# An antibody Fv against a Trichoderma velvet domain

The starting design was an antibody Fv whose heavy and light chains met over a loop and neighbouring strands of a velvet domain-containing protein from Trichoderma.

Target: MAVTQLMYHPTVQARVGQVLAPAITVGHPNMDPTAFYYFATPVLLSATGTVVEGLLQGNRAVTGMPINGGAAIQYTLTDLVILAPGTYYIRLDLYGMSTEGANLVAQTNPALVTVSN

Starting design: VH: QVQLVQSGAEVKKPGASVKVSCKASGYTFTSYYIEWVRQAPRQGLEWMGEIDPGSGYTRLNQKFKDRVTMTRDTSTSTVYMELSSLRSEDTAVYYCARYDPKEKRTYWGQGTLVTVSS VL: DIVMTQTPLSLSVTPGQPASISCRSSQSYLFSNPNPFFYWYLHKPGQPPQLLIYEASKRVSGVPDRFSGSGSGTDFTLKISRVEAEDVGVYYCMQASDDGVTFGGGTKVEIK

Backbone model:
């Protein structure tokens, strides 16, 4: 399943403990009209692309906002913090909630983040 | 300039252990994971695992997880890979490597030949 | 436990002719097209492996235009439109996933 999303930020940079700026914004078309809502879970990745545990803080489940009359869903992540210096990626795992439960519907292209002391 | 310099060749008997070092220079040691990759004679590249030099956290290929230990020493900017219970099929060149996603480049150590023979 | 199956095991190519190398992952990614952690390396004799393609389809700066990568999901292809003598070596696909890194088995490219 292809996700049409645009994480257009030339650079995401922060110091350890600083909220990431600019905010990460991702959108996609409404992919399942039976879903009650969508949410996104940010995942921190190493520069190689493997999961990094224990270093990402902030809201771990961000509710999608319907836009364009419900034709699309948008996520904005405003409170993410990384606890160690390094070169990372952030990926969003996107879920739709329905009567069948939460289902992973897509994963975004990861955004490069540079964190310094 | 970025360099990864590995320890010298080793000859071991089956059942022994080997510890290979990889000294990093020319960049901030804790900013990038170090990968360990080996290549047996006439065979392909095989990922063994990786280490975060900042925290010491490791992620190991399950094939090796019971026999491989990866450590680092931040004071000398050096990572280590130790492989125990050596077998003849462990004869290989062992590489450390670091990927740079901004440069789109992988920096490789020169390789360390480990020969396991009785 | 991702397995990367690379075919063919070897190619013997007349200079100037095309070559095509396939790589199949045992596990599908849900990433948008292309996969951001899918790579092609060339390992020439006596040299460390050289990164050619990142994000499945993007050429590293300095890599000739005759190299192109494509694919998504489980199926990926590296094409060389006109093989030259300096292209000899072993080509590897590589994929990073949440749990680690996996190389394909390699494809040896030789000149006839």
């Amino acid at each position: 399943m292809a996700v049409t999303q645009l994480m257009y930020h030339p650079t995401v940079q922060a110091r350890v403990g600083q909220v990431l700026a600019p905010a990460i914004t991702v959108g996609h078309p409404n992919m399942d009209p039976t879903a009650f809502y969508y949410f996104a879970t940010p995942v921190l990745l190493s520069a190689t692309g493997t999961v990094v545990e224990g270093l990402l803080q902030g809201n771990r489940a961000v509710t999608g906002m319907p836009i364009n009359g419900g034709a699309a869903i948008q996520y904005t992540l405003t409170d993410l913090v990384i606890l160690a210096p390094g070169t990372y990626y952030i990926r969003l795992d996107l879920y739709g909630m329905s009567t069948e439960g939460a289902n992973l519907v897509a994963q975004t292209n990861p955004a490069l983040v540079t964190v310094s002391n | 300039q970025v360099q990864l310099v590995q320890s010298g060749a080793e000859v071991k008997k089956p059942g022994a252990s080997v510890k290979v070092s990889c000294k990093a220079s020319g960049y901030t040691f804790t900013s990038y994971y170090i990968e360990w990759v080996r290549q047996a004679p006439r065979q392909g590249l095989e990922w063994m695992g990786e280490i975060d030099p900042g925290s010491g956290y490791t992620r190991l290929n399950q094939k090796f997880k019971d026999r491989v230990t990866m450590t680092r020493d931040t004071s000398t900017s050096t990572v280590y890979m130790e492989l125990s219970s050596l077998r003849s099929e462990d004869t290989a060149v062992y590489y450390c490597a670091r990927y740079d996603p901004k440069e789109k480049r992988t920096y490789w150590g020169q390789g360390t030949l480990v020969t396991v023979s009785s | 436990d991702i397995v990367m199956t690379q075919t063919p095991l070897s190619l013997s190519v007349t200079p100037g002719q095309p070559a095509s190398i396939s790589c199949r992952s045992s596990q599908s990614y849900l990433f948008s097209n292309p996969n951001p952690f899918f790579y092609w390396y060339l390992h020439k004799p006596g040299q460390p492996p050289q990164l050619l393609i990142y994000e499945a389809s993007k050429r590293v700066s300095g890599v000739p235009d005759r190299f192109s990568g494509s694919g998504s999901g489980t199926d990926f292809t590296l094409k060389i439109s006109r093989v030259e003598a300096e292209d000899v070596g072993v080509y590897y696909c590589m994929q990073a996933s949440d749990d680690g890194v996996t190389f394909g088995g390699g494809t040896k490219v030789e000149i006839k």

Numbering is sequential along each chain. Heavy-chain Glu35 and Glu50 hydrogen-bonded to Thr48 and Thr50 in that target loop, while heavy-chain Pro101 lay against target Ala47, Thr87, Tyr89 and Leu112. Light-chain Phe37 covered the surface around target Leu45, Tyr89 and Pro110, and light-chain Asp98 formed a salt bridge with target Arg91. All structures and outcomes here came from computation rather than experiment.

## Around the target's Ser46 and Ala106

The first candidate carried heavy-chain Tyr33→Phe/Tyr99→Ile, and as a result predicted affinity rose sharply. Tyr33 had rested on target Ser46; Phe33 also reached Val52 and Tyr88. Tyr99 had grazed target Ala47, whereas Ile99 packed against Thr48. Heavy-chain Glu50 gained hydrogen bonds to target Ser46 and Thr48, and heavy-chain Asp52 to target Tyr88. The smaller, less polar side chains may have allowed closer seating. Both were carried forward in the running best.

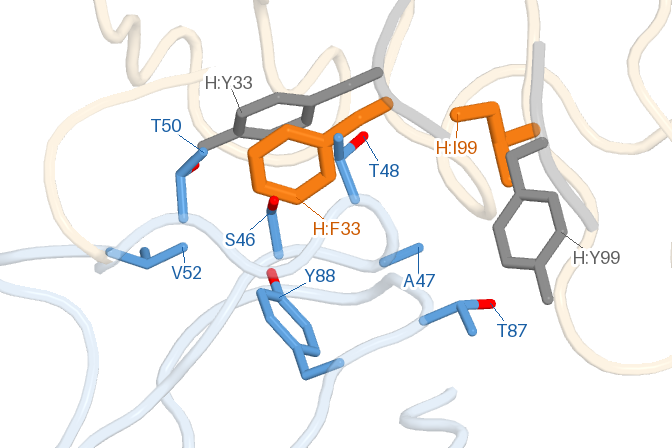
Heavy-chain Tyr33→Phe/Tyr99→Ile, with old side chains gray, new ones orange, and target residues including Ser46, Thr48, Val52 and Tyr88 blue. Dashes in these pictures mark polar contacts in a single prediction; the text goes by what most predictions agree on, which may be fewer bonds.

The light-chain Phe31→Ile variant, set against the running best, was predicted to be an equivalent binder. Phe31 had lain along target Val105, Ala106 and Gln107, and isoleucine exchanged the last for Val3. Either hydrophobic side chain seemed to serve, and phenylalanine stayed.

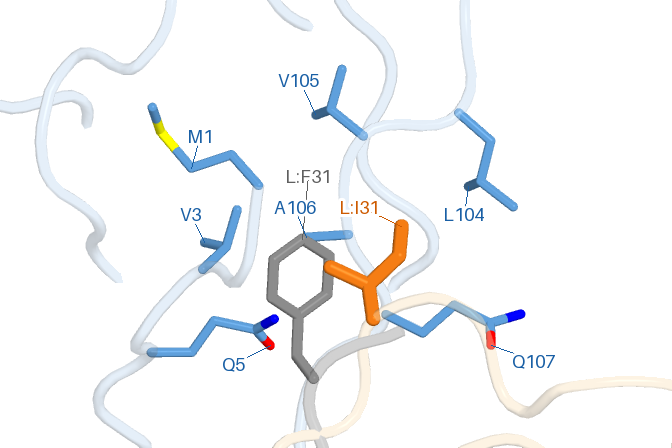
Light-chain Phe31→Ile with target Val3, Val105, Ala106 and Gln107.

## CDR-H2 and the target's Val51 to Leu55

Taken as a pair, heavy-chain Ser55→Phe/Tyr57→Val appeared to strongly disfavor binding in the model. Phe55 kept serine's contact with target Leu55 and added Ala84. Tyr57 had covered target Val52 and Glu53 and hydrogen-bonded to the backbone of Val51 and Glu53; valine merely met Leu55. Heavy-chain Asp52 also lost its bond to target Tyr88. Lost polar contacts at 57 or added bulk at 55 could have been responsible. Neither substitution was kept.

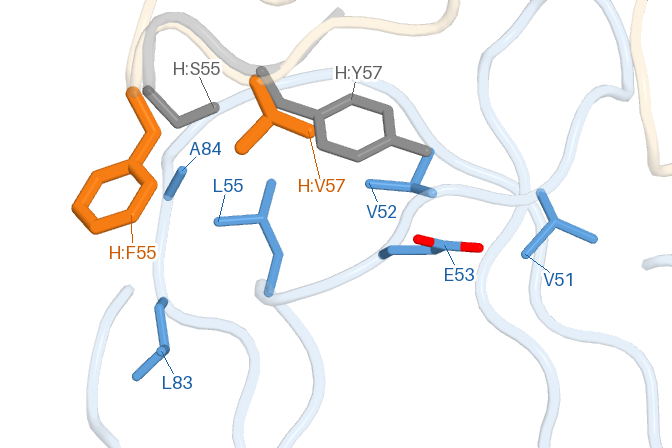
Heavy-chain Ser55→Phe/Tyr57→Val with target Val51, Val52, Glu53, Leu55 and Ala84.

## CDR-L3 and the neighbouring CDR-L1

In silico, the light-chain Gly100→Phe variant's affinity was on par with the running best. Like glycine, the ring only brushed target Thr50, so it apparently buried little new surface. Some contacts elsewhere disappeared, including the hydrogen bond from heavy-chain Glu35 to target Thr48. Glycine was retained.

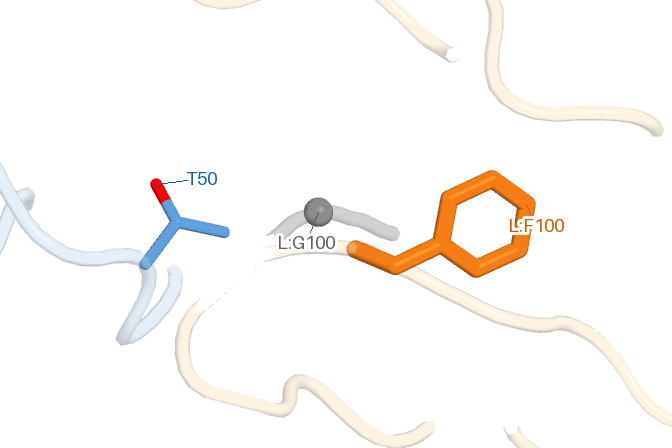
Light-chain Gly100→Phe with target Thr50.

For light-chain Leu30→Pro/Ser97→Asn, the computed outcome was flat for binding. Leu30 had leaned on target Leu104, whereas proline only skimmed Gln107. Position 97 stayed at the fringe of target Gly49 and Thr50. Perhaps in compensation, light-chain Phe31 took up target Leu104 and light-chain Tyr29 hydrogen-bonded to target Arg91. The running best stood.

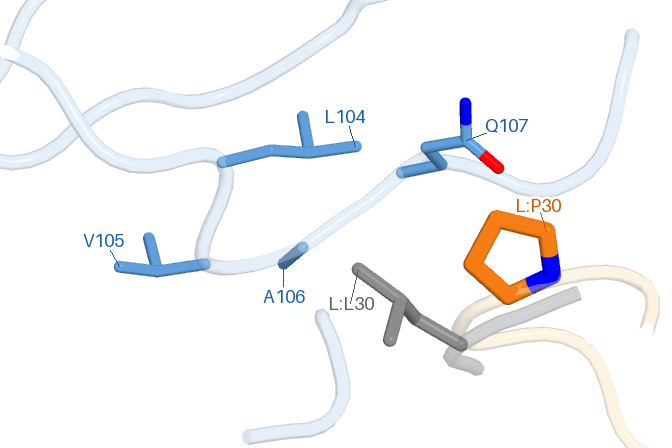
Light-chain Leu30→Pro with target Leu104, Val105, Ala106 and Gln107.

As a result of light-chain Ala96→Gly, predicted affinity increased. Alanine had pressed against target Thr48 and Gly49, while glycine hardly met Thr48. Light-chain Phe37 gained target Ala47 and light-chain Phe31 gained Pro110, although target Thr48 lost its hydrogen bond to heavy-chain Glu35 and its packing with heavy-chain Ile99. Removing the methyl group may have let the nearby rings settle, but these mixed changes did not establish the cause. This candidate became the running best.

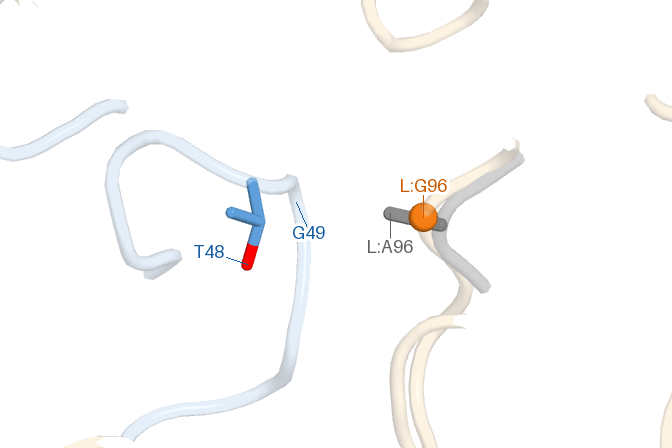
Light-chain Ala96→Gly with target Thr48 and Gly49.

## The rim near the target's Thr87 and Gln107

The heavy-chain Tyr32→Thr/light-chain Ser32→Asn variant was modelled as binding about as well as the running best. Threonine gave up tyrosine's packing against target Thr87, and asparagine lost serine's faint touch on target Asn109. Light-chain Phe31 moved from target Pro110 to Leu104, Ala106 and Gln107, possibly offsetting the losses. The pair was not carried forward.

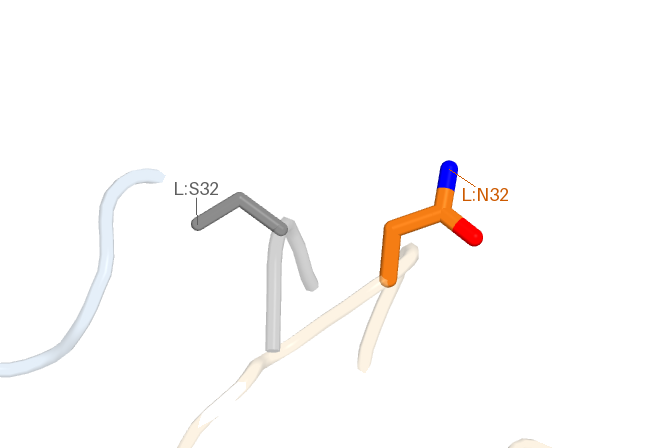
Light-chain Ser32→Asn, with the old binder laid onto the new pose and no target residue close enough to draw.

Taken on its own, light-chain Leu30→Val appeared binding-neutral in the prediction. In the running best, Leu30 contacted target Leu104 and Ala106 and made a backbone hydrogen bond with Gln107. Valine held no lasting contact, suggesting that these interactions contributed little. Leucine remained.

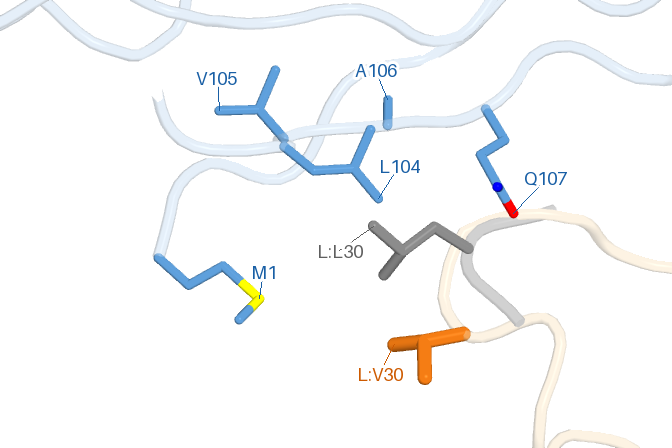
Light-chain Leu30→Val with target Leu104, Ala106 and Gln107.

## The CDR3 loops and CDR-L1

In silico, the light-chain Ser97→His variant's affinity matched the running best. Serine had only skirted target Thr48 through Val51, and histidine did much the same without reaching Val51. The larger side chain found no firm partner and was not adopted.

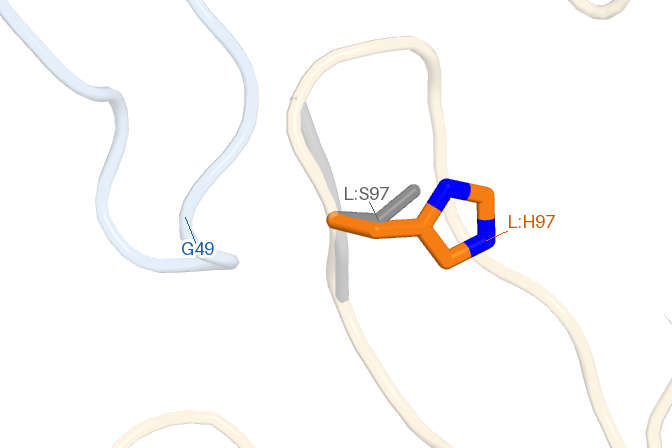
Light-chain Ser97→His with target Gly49.

Computed against the running best, heavy-chain Lys102→Val/light-chain Ser32→Leu came out level for binding. Lysine had rested on target Leu112, which the shorter valine scarcely reached. Leucine extended serine's glancing contact with target Asn109 to Gln107 and Thr108. Neither hydrophobic replacement packed firmly, and neither was kept.

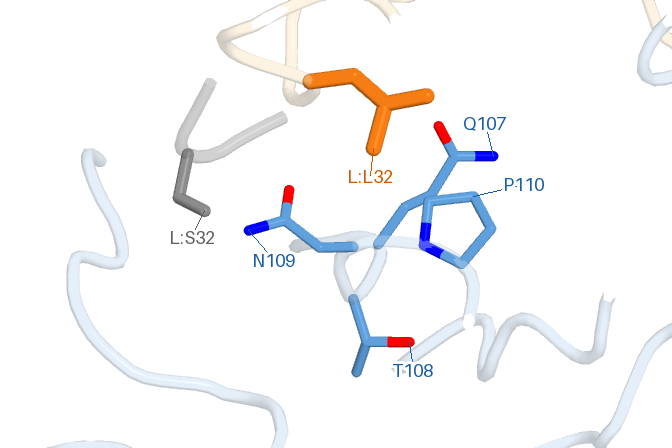
Light-chain Ser32→Leu with target Gln107 through Pro110, the old binder laid onto the new pose.

With light-chain Pro36→Tyr, predicted affinity held. Tyrosine preserved proline's contact with target Pro110 and added Tyr89. Its neighbours rearranged, with light-chain Phe31 trading target Pro110 for Val105 and Ala106, and light-chain Leu30 leaving Ala106. Gains and losses may have cancelled, and proline stayed.

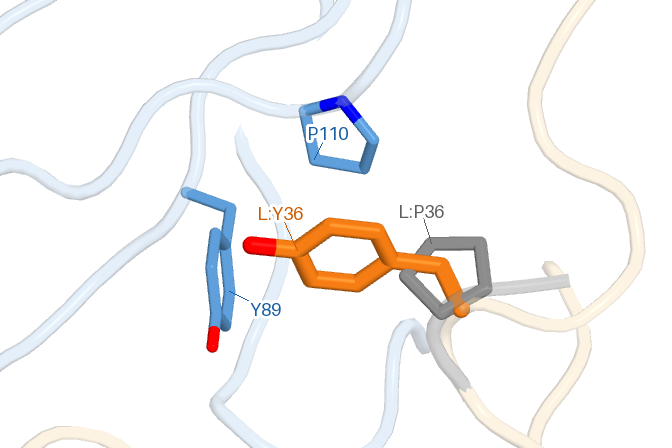
Light-chain Pro36→Tyr with target Tyr89 and Pro110.

## Near the target's Pro85 and Ala47

The heavy-chain Thr30→Asn/light-chain Tyr39→Asn variant, set against the running best, was expected to bind comparably. Threonine's packing against target Pro85 loosened to a passing contact with Pro85 and Gly86. Tyr39 had only grazed target Ala47, and asparagine made no steady contact. Both original contacts seemed dispensable, and the running best was unchanged.

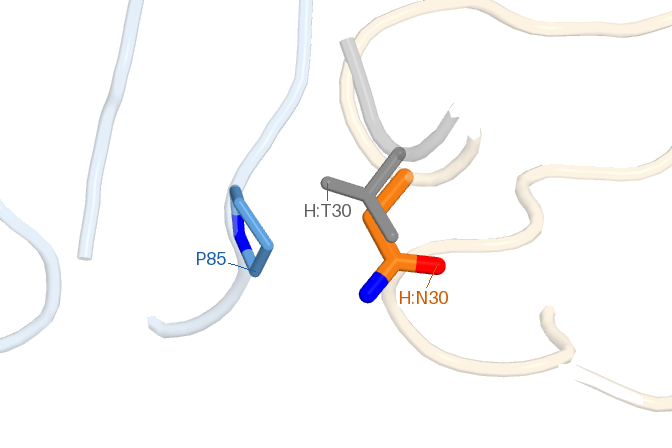
Heavy-chain Thr30→Asn with target Pro85.

On its own, light-chain Tyr39→Ile was predicted to disfavor binding severely. The pose shifted: in place of tyrosine's slight contact with target Ala47, isoleucine lay against target Tyr37, and light-chain Phe37 lost Ala47. Since asparagine had been tolerated, losing the ring was an unlikely explanation. Isoleucine's branching near the backbone may instead have disturbed the support for CDR-L1. It was discarded.

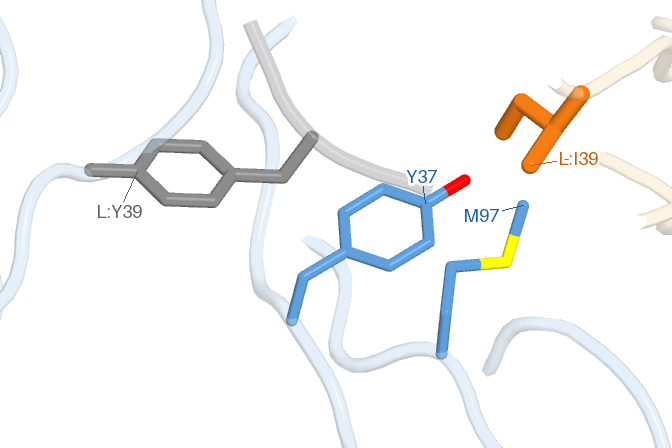
Light-chain Tyr39→Ile with target Tyr37 and Met97, the old binder laid onto the new pose.

## Around the target's Val52 and Tyr88

In silico, the heavy-chain Asp52→Ala variant's affinity was about that of the running best. Alanine lost aspartate's hydrogen bond to target Tyr88 and offered nothing in its place. Such bonds can be worth little when water is able to replace them, which may have applied here. Aspartate was retained.

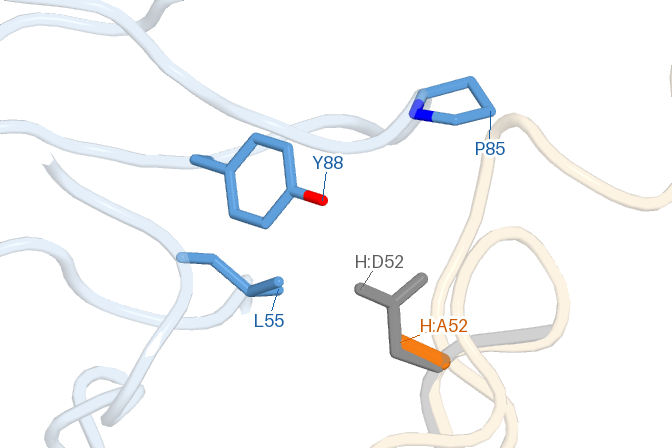
Heavy-chain Asp52→Ala with target Leu55, Pro85 and Tyr88.

For heavy-chain Tyr57→Asn/light-chain Ser32→Leu, the computed effect on binding was neutral. Asparagine lost tyrosine's packing and its bond to target Val51, but still hydrogen-bonded to the backbone of Glu53. Leucine settled against target Gln107, where serine had only brushed Asn109. Beside the earlier valine, this suggested that a polar link from position 57 mattered more than the ring, though both candidates carried a second substitution. The running best stayed.

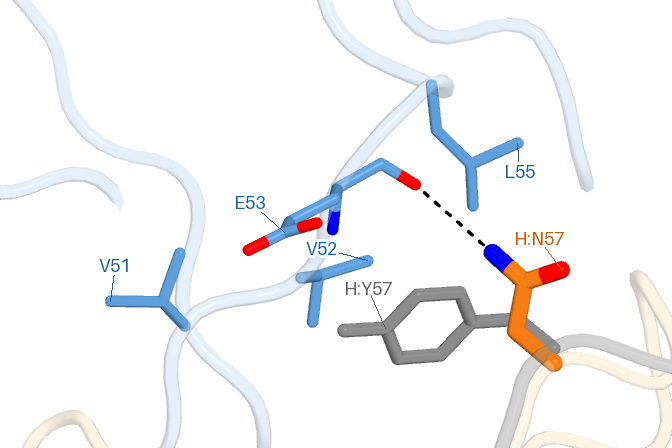
Heavy-chain Tyr57→Asn with target Val51, Val52, Glu53 and Leu55.

As a result of heavy-chain Phe33→Tyr/light-chain Leu30→Gln, predicted affinity decreased. Tyr33 kept target Ser46 but lost Val52 and Tyr88. Glutamine gave up leucine's packing and backbone bond, only skimming target Leu104 through Gln107. Because light-chain position 30 had tolerated proline and valine, a poorly accommodated hydroxyl at heavy-chain 33 was the likelier cause, although no candidate isolated it. The pair was rejected.

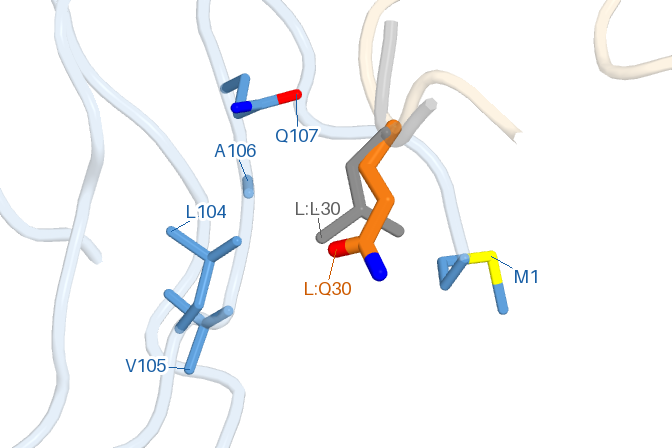
Light-chain Leu30→Gln with target Leu104, Val105, Ala106 and Gln107.

## The whole interface

The best design overall combined heavy-chain Tyr33→Phe/Tyr99→Ile with light-chain Ala96→Gly, and was predicted to bind far better than the start.

Its sequence: VH: QVQLVQSGAEVKKPGASVKVSCKASGYTFTSYFIEWVRQAPRQGLEWMGEIDPGSGYTRLNQKFKDRVTMTRDTSTSTVYMELSSLRSEDTAVYYCARIDPKEKRTYWGQGTLVTVSS VL: DIVMTQTPLSLSVTPGQPASISCRSSQSYLFSNPNPFFYWYLHKPGQPPQLLIYEASKRVSGVPDRFSGSGSGTDFTLKISRVEAEDVGVYYCMQGSDDGVTFGGGTKVEIK

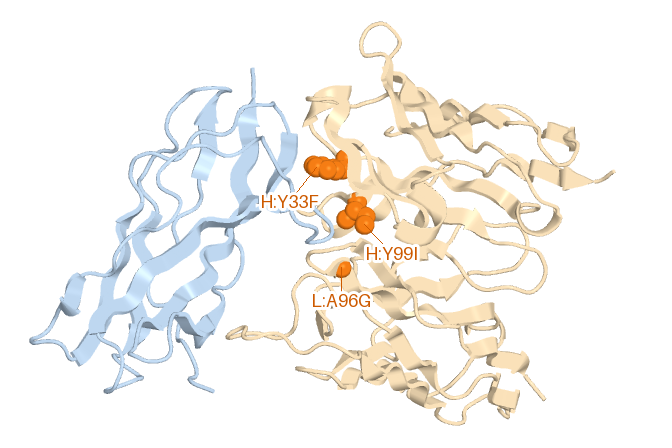
The final complex, with the target pale blue, the binder pale orange and side chains that differ from the start as orange spheres.

The predictions favored a close fit around the target's Ser46 to Glu53 loop, with phenylalanine at heavy-chain 33, isoleucine at heavy-chain 99 and glycine at light-chain 96. Polar partners lined that loop: heavy-chain Glu50 for its hydroxyls, heavy-chain Arg59 for its backbone and Glu53, and apparently a hydrogen-bonding side chain at heavy-chain 57. Heavy-chain Pro101 and light-chain Phe37 supplied nonpolar packing around target Tyr89, and light-chain Asp98 paired with target Arg91. These last residues, like Glu50 and Arg59, were never varied, so their importance rested on the modelled contacts alone.

Extra bulk or hydrophobicity at the rim brought no predicted gain. The predictions favored avoiding isoleucine at light-chain 39, phenylalanine at heavy-chain 55 combined with valine at 57, and probably tyrosine at heavy-chain 33, where a plain aromatic ring reached the target's Val52 and Tyr88.